# Mutations in a nanobody directed at the sulfur carrier protein ThiS

ThiS is a small sulfur carrier protein of thiamine biosynthesis, and the version targeted here came from Actinomycetes.

Target sequence: MKVIINGEPRELPGGTSVADAVAAVTGGAPGAASGVAAALNDEVVRRSAWAGTPLKDADRLEVLTAVQGG

Starting nanobody: EVQLVESGGGLVQPGRSLTLSCAASGFISRFDFVGWYRQAPGKQRELVAAIEDGVAAYADSVKGRFTISRDNAKNSIYLQMNSLRPEDTALYYCAANEDAVGKSYWGQGTQVTVSS

Computed backbone of the complex, before any changes:
């Protein structure tokens, strides 16, 4: 399926969840990243719901991250 | 039912700063997520800053320039925008989400225009 993550087109396997996509973008363990927020098609997806929220073709996902010092 | 009202938008020159405010009609301490979205003309709305479970996060395009904060005692959410650029021109929306209810609340937006 084809989705847009942070404005970039990505092709992902069917059944990919928001948790999987966040892990791919941040390079961290799925669902464990502190300081990460996600919005799917302009609606927040709370961290507790990431694993239970599948992506669909043409979805738009915004992944925000914390500011790191240094 | 909570209402969110944004203010502080305006016309500013590039390189200047603005502080947006979002006043809530109820206690914001119940919201586990607060955030600012923006929508530029002809573009899709995007989330630019959020506090979720006490941790601030930002889109790459605004990191180092924008700072989100919340003041639960004042029932207010703020966005400090520094080093503004013409591409920051947009209608800015305050948003909040209460996980227990699964409901998002939105303001009507405040316009920020950055132009020479």
């Amino acid at each position: 399926m084809k989705v847009i993550i942070n404005g970039e087109p990505r092709e992902l396997p069917g059944g990919t969840s928001v948790a999987d996509a966040v892990a791919a973008v941040t390079g961290g363990a799925p669902g464990a990243a502190s300081g990460v927020a996600a919005a799917l098609n302009d609606e927040v997806v709370r961290r507790s719901a990431w694993a239970g929220t599948p992506l669909k073709d043409a979805d738009r996902l915004e992944v925000l991250t914390a500011v790191q010092g240094g | 039912e909570v209402q969110l009202v944004e203010s502080g938008g305006g016309l500013v020159q590039p390189g200047r700063s603005l502080t947006l405010s979002c006043a809530a009609s109820g206690f914001i301490s119940r919201f586990d997520f607060v955030g600012w979205y923006r929508q530029a003309p002809g573009k899709q709305r995007e989330l630019v800053a959020a506090i979720e479970d006490g941790v601030a996060a930002y889109a790459d395009s605004v990191k180092g320039r924008f700072t989100i904060s919340r003041d639960n005692a004042k029932n207010s959410i703020y966005l400090q925008m520094n080093s503004l650029r013409p591409e920051d021109t947009a209608l800015y929306y305050c948003a909040a989400n209460e996980d227990a209810v699964g409901k998002s609340y939105w303001g009507q937006g405040t316009q920020v225009t950055v132009s020479s």

Residues are numbered sequentially along each chain, without an antibody numbering scheme. The site on ThiS combined a largely nonpolar surface (G35 to A39 and L64 to V67) with a charged stretch, in which V44 lay between acidic D42 and E43 and basic R46 and R47. The starting nanobody met the nonpolar surface with CDR2 and framework residues, while all three CDRs approached the charged stretch.

All structures were computed, and each outcome came from comparing predicted interfaces, with nothing measured. Every design was made from and compared with the baseline, the best design up to that point.

## A57N

With A57N in CDR2, the nanobody was predicted to bind worse. Alanine had rested against target L64 and T65. Asparagine kept those contacts, reached target V36 and A37, and hydrogen-bonded to the V36 backbone. The cost of burying a polar amide among nonpolar groups may have outweighed the new bond, and contacts with target R46 and R47 were also lost elsewhere.

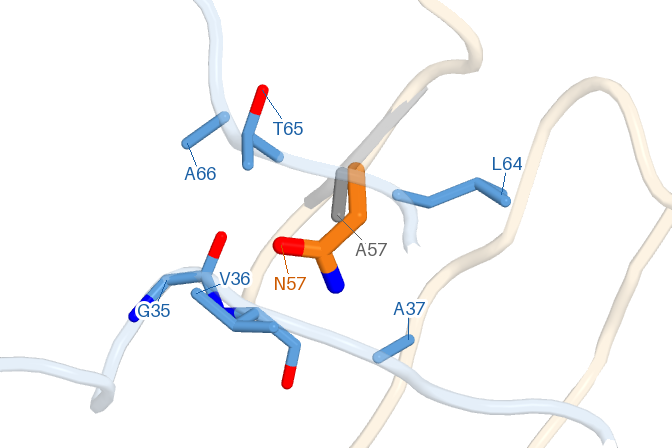
A57N beside target V36, A37, L64 and T65, with the old side chain in gray, the new one in orange and target residues in blue. The close-ups each come from a single predicted structure, whose polar contacts are dashed; a bond that most other predictions lack is treated as absent in the text.

## V55T

The CDR2 mutation V55T left predicted binding about the same. Valine had lain against target G35, which the similarly shaped but more polar threonine only grazed. Binder D99 gained a salt bridge to target R46, while binder D53 lost one to R47.

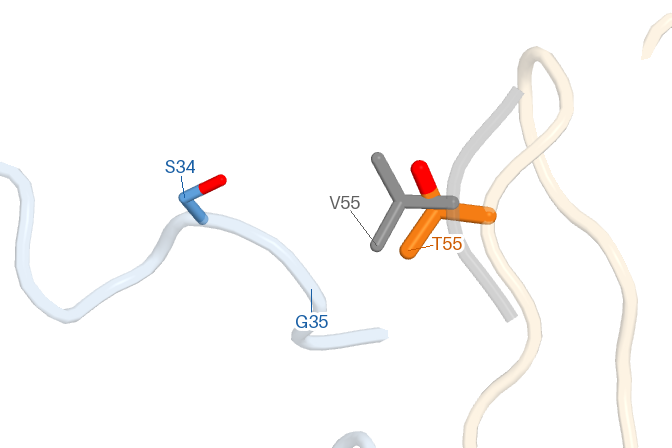
V55T near target S34 and G35.

## A50R

The design carrying A50R in CDR2 was predicted to bind far worse. Alanine had made only glancing contact with target A37 and L64, and the variant could not be placed reliably on ThiS. A long, charged side chain probably had neither room nor a suitable partner against these nonpolar strand residues.

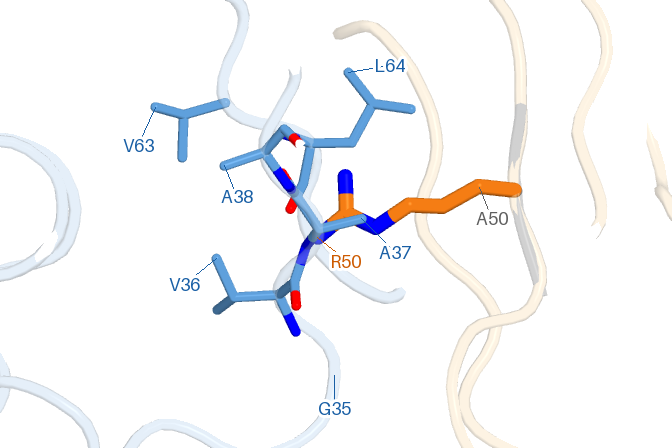
A50R overlaid on the baseline pose, near target G35 to A38, V63 and L64.

## N97K

In CDR3, N97K made no appreciable difference to predicted binding. Lysine leaned on target V44 as asparagine had, presumably through its hydrocarbon stem. Contacts around target R46 shifted, but the added charge found no partner.

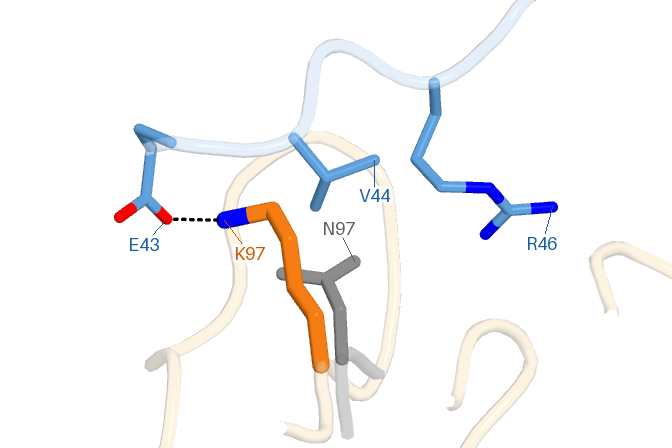
N97K with target E43, V44 and R46.

## V55Q

The V55Q design was predicted to bind about as well as the baseline. Glutamine exchanged valine's contact with target G35 for a hydrogen bond to target S34. Together with the threonine result, this suggested a tolerant position at the rim of the interface.

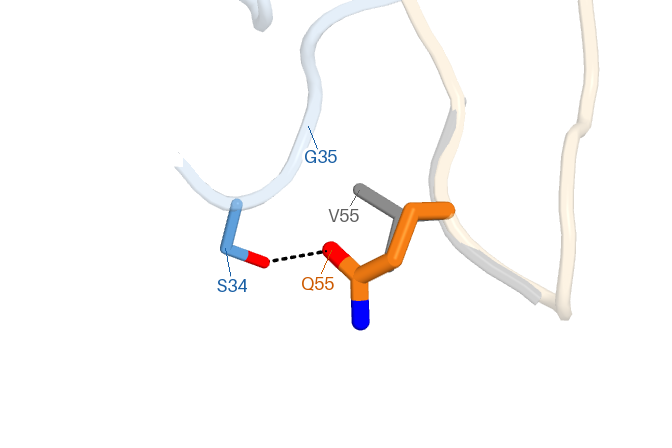
V55Q next to target S34 and G35.

## S104L

S104L, in CDR3, gave a nanobody predicted to bind far worse. The serine had hydrogen-bonded to target E43, whereas leucine merely brushed target D42 and V44. A hydrocarbon side chain cannot donate a hydrogen bond, so it likely offered this acidic loop nothing in return for displaced water.

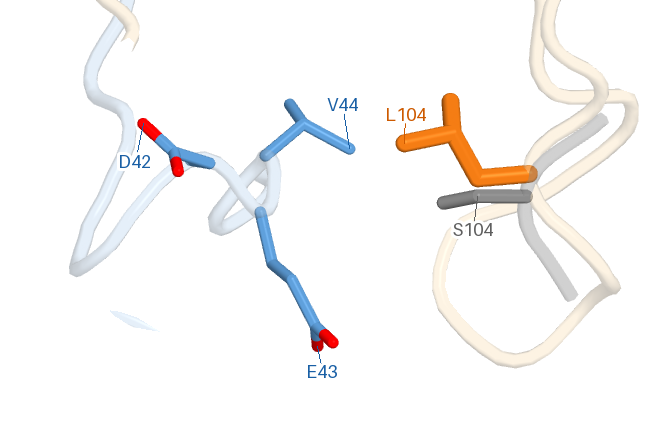
S104L facing target D42, E43 and V44.

## A57L

Predicted binding was essentially unchanged by A57L. Leucine extended alanine's contacts with target L64 and T65 to G35, V36, A37 and A66. Meanwhile, binder L47 lost its contact with target A39, and binder E52 its hydrogen bond to the target R47 backbone. The larger side chain seemed to suit the nonpolar surface, but may have paid for its reach by disturbing other contacts.

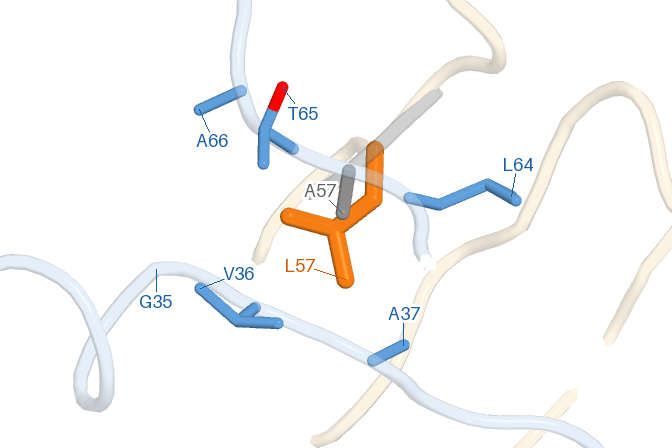
A57L among target G35 to A37 and L64 to A66.

## A50Y+Y58I

The CDR2 pair A50Y+Y58I was predicted to bind far worse. In the baseline, binder A50 had sat close to target A37 and L64, while binder Y58 had formed a main-chain hydrogen bond with target T65 and lain against V67. The variant had no dependable pose. Crowding at position 50 would agree with the arginine result, although the effects of the two mutations could not be separated.

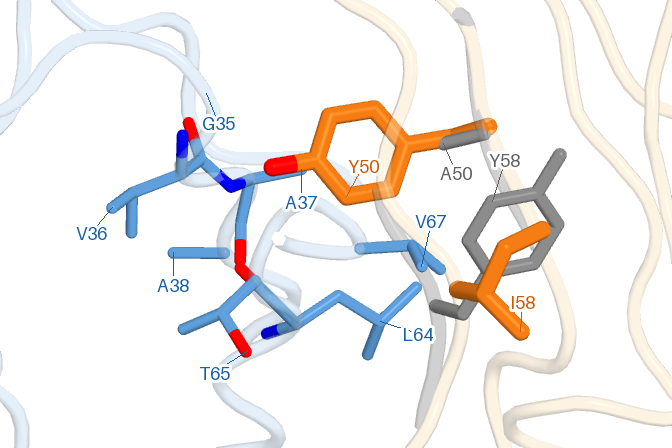
A50Y+Y58I overlaid on the baseline pose, with target G35 to A38, L64, T65 and V67.

## K103R

With K103R in CDR3, the nanobody was predicted to bind neither better nor worse. Lysine had made no lasting contact with ThiS. Arginine kept the positive charge and came just within reach of target E43, without forming a salt bridge.

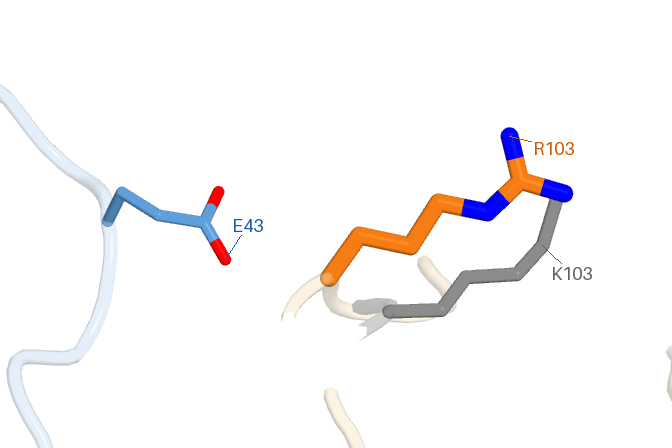
K103R near target E43.

## S104Q

The S104Q design was predicted to bind better, and it replaced the starting nanobody as the baseline. Where serine had hydrogen-bonded to target E43, glutamine lay against that residue and bonded to the backbone of target D42 and V44. Its greater length and its amide, which can both donate and accept hydrogen bonds, plausibly matched the exposed main chain of the loop. Elsewhere, binder D99 gained a salt bridge to target R46, although binder D32, F33 and E52 no longer fitted closely around that arginine.

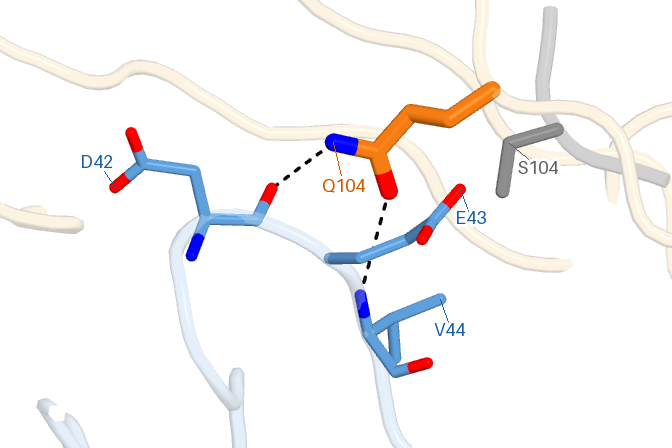
S104Q alongside target D42, E43 and V44.

## E52G

After E52G in CDR2, the nanobody was predicted to bind far worse. In this baseline the glutamate had only skimmed target V36, A37, V44, R46 and R47, and glycine made no persistent contact. Such light contacts did not explain so large a loss. Removing a negative charge near the target arginines, or making CDR2 more flexible, may have been responsible.

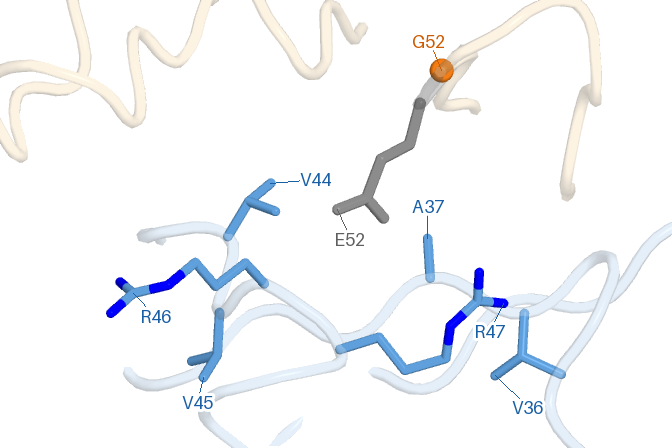
E52G with target V36, A37 and V44 to R47.

## D32E+Y58V

Combining D32E in CDR1 with Y58V in CDR2 produced a design predicted to bind worse. The aspartate had formed a salt bridge with target R46, whereas the longer glutamate touched R46 without pairing with it. Valine retained both the main-chain bond to target T65 and the contact with V67. The lost salt bridge was a plausible cause, but neither mutation was tested alone.

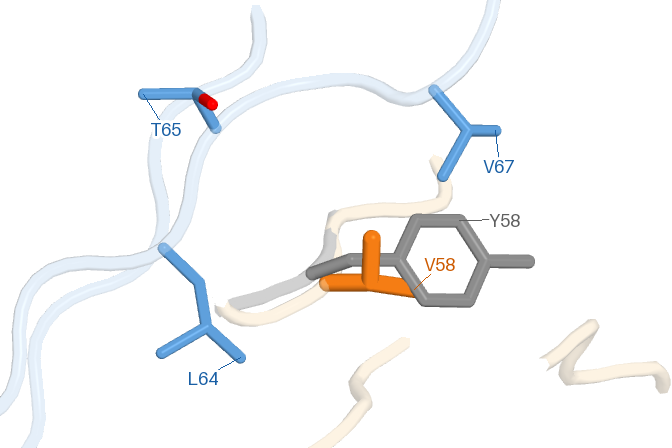
Y58V beside target L64, T65 and V67.

## F33I+Q104D

F33I in CDR1 together with Q104D in CDR3 was predicted to make binding far worse. Isoleucine kept phenylalanine's contact with target V44 and added R46. Aspartate lost glutamine's backbone hydrogen bonds and put a negative charge beside target E43, while binder N97 and W106 lost their contacts with the same loop. Repulsion and the missing bonds offered a likely explanation, though F33I may have contributed.

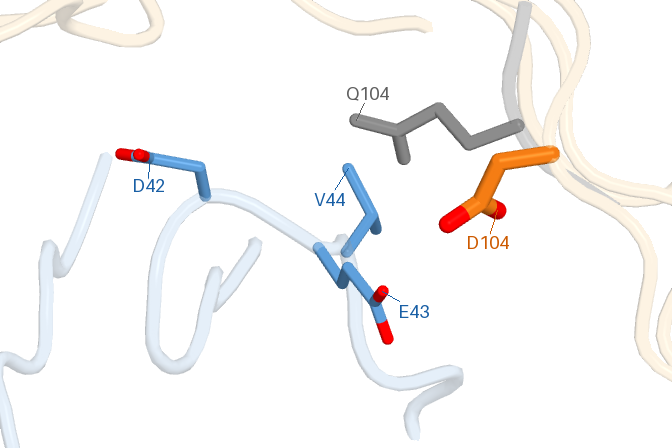
Q104D opposite target D42, E43 and V44.

## N97Y

With N97Y in CDR3, the nanobody was predicted to bind better, so this mutation joined S104Q in the baseline. Asparagine had touched target V44 and hydrogen-bonded to R46; tyrosine lay against both. An aromatic ring can cover a valine and the flat face of an arginine, which may explain why it helped where lysine, in an earlier baseline, had not. Salt bridges also formed from binder E52 to target R47 and from binder D53 to target R46.

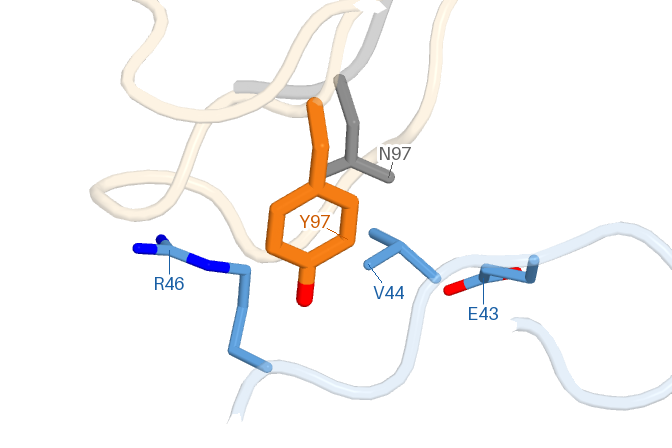
N97Y with target E43, V44 and R46.

## A57V+G102H

The design pairing A57V in CDR2 with G102H in CDR3 was predicted to bind better, and both mutations were carried forward. Valine kept alanine's contacts with target L64 and T65 and added G35 and A66, although binder Y37 lost contact with target A39. Histidine, like glycine before it, scarcely reached target E43. The contacts pointed to valine, which may have filled the space without asparagine's polarity or leucine's bulk, but the gain could be assigned only to the pair.

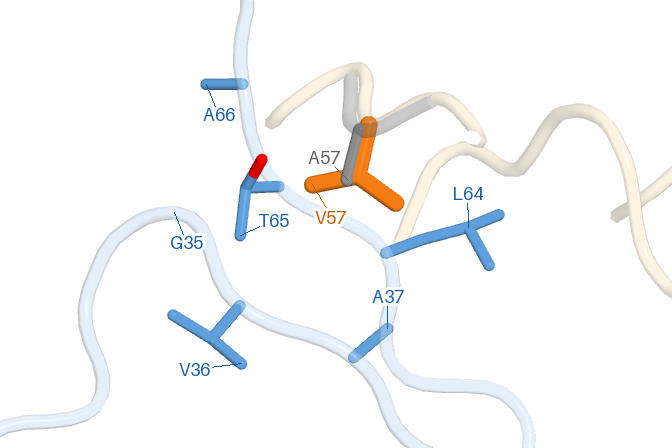
A57V among target G35 to A37 and L64 to A66.

## K103R beside H102

Made again in the new baseline, K103R left predicted binding much as it was. Neither lysine nor arginine held any stable contact with ThiS, consistent with a side chain lying outside the working interface.

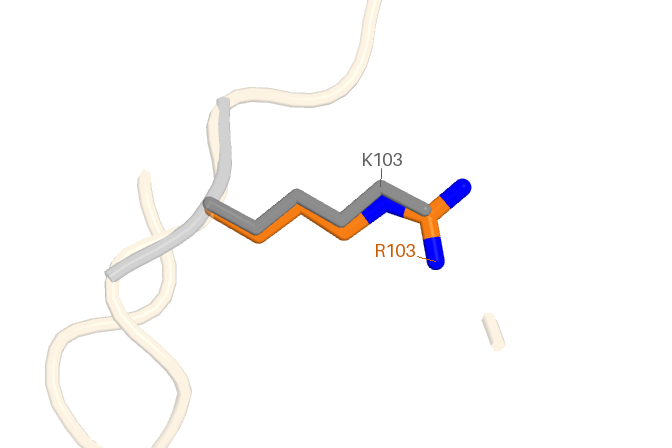
K103R, with no target residue close enough to be drawn.

## The final design: A57V+N97Y+G102H+S104Q

The best design overall carried A57V+N97Y+G102H+S104Q. It was predicted to bind far better than the starting nanobody, and its interface was modelled with confidence.

Final nanobody: EVQLVESGGGLVQPGRSLTLSCAASGFISRFDFVGWYRQAPGKQRELVAAIEDGVAVYADSVKGRFTISRDNAKNSIYLQMNSLRPEDTALYYCAAYEDAVHKQYWGQGTQVTVSS

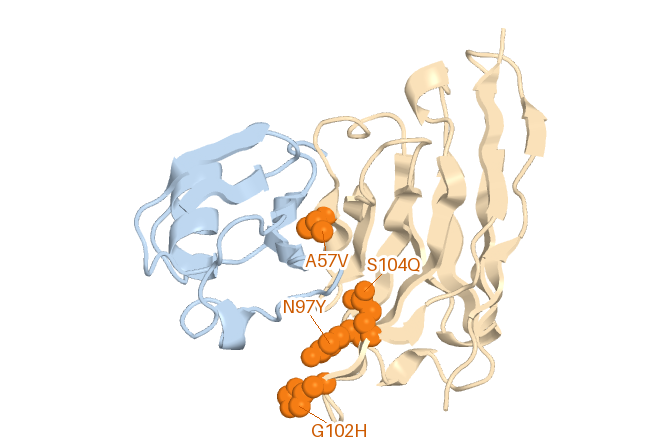
The final complex, with ThiS in pale blue, the nanobody in pale orange and the side chains that differ from the start as orange spheres.

## What ThiS asked of a binder

Along the charged stretch, the predictions favored a neutral hydrogen-bonding side chain at binder position 104, with glutamine reaching the backbone of target D42 and V44. They also favored an aromatic ring at binder position 97, covering target E43, V44 and R46. Acidic binder residues E52, D53 and D99 formed salt bridges with target R46 in the final model, while framework residues Y37, R45 and W106 surrounded target D42.

On the nonpolar surface, the predictions favored compact side chains: alanine at binder position 50 and, with the caveat that it arrived alongside G102H, valine at 57. Binder L47 and A59 covered target L64, and the main chain of binder Y58 paired with target T65. Binder positions 55 and 103 accepted the substitutions tried, without predicted benefit.

The predictions argued against bulk at binder position 50, glycine at 52, a polar amide at 57 and leucine at 104. Paired mutations also cast doubt on an acid at 104 and a longer acid at 32. Extra contacts alone did not ensure better predicted binding, which appeared to depend on matching the size and polarity of each side chain to the part of ThiS it faced.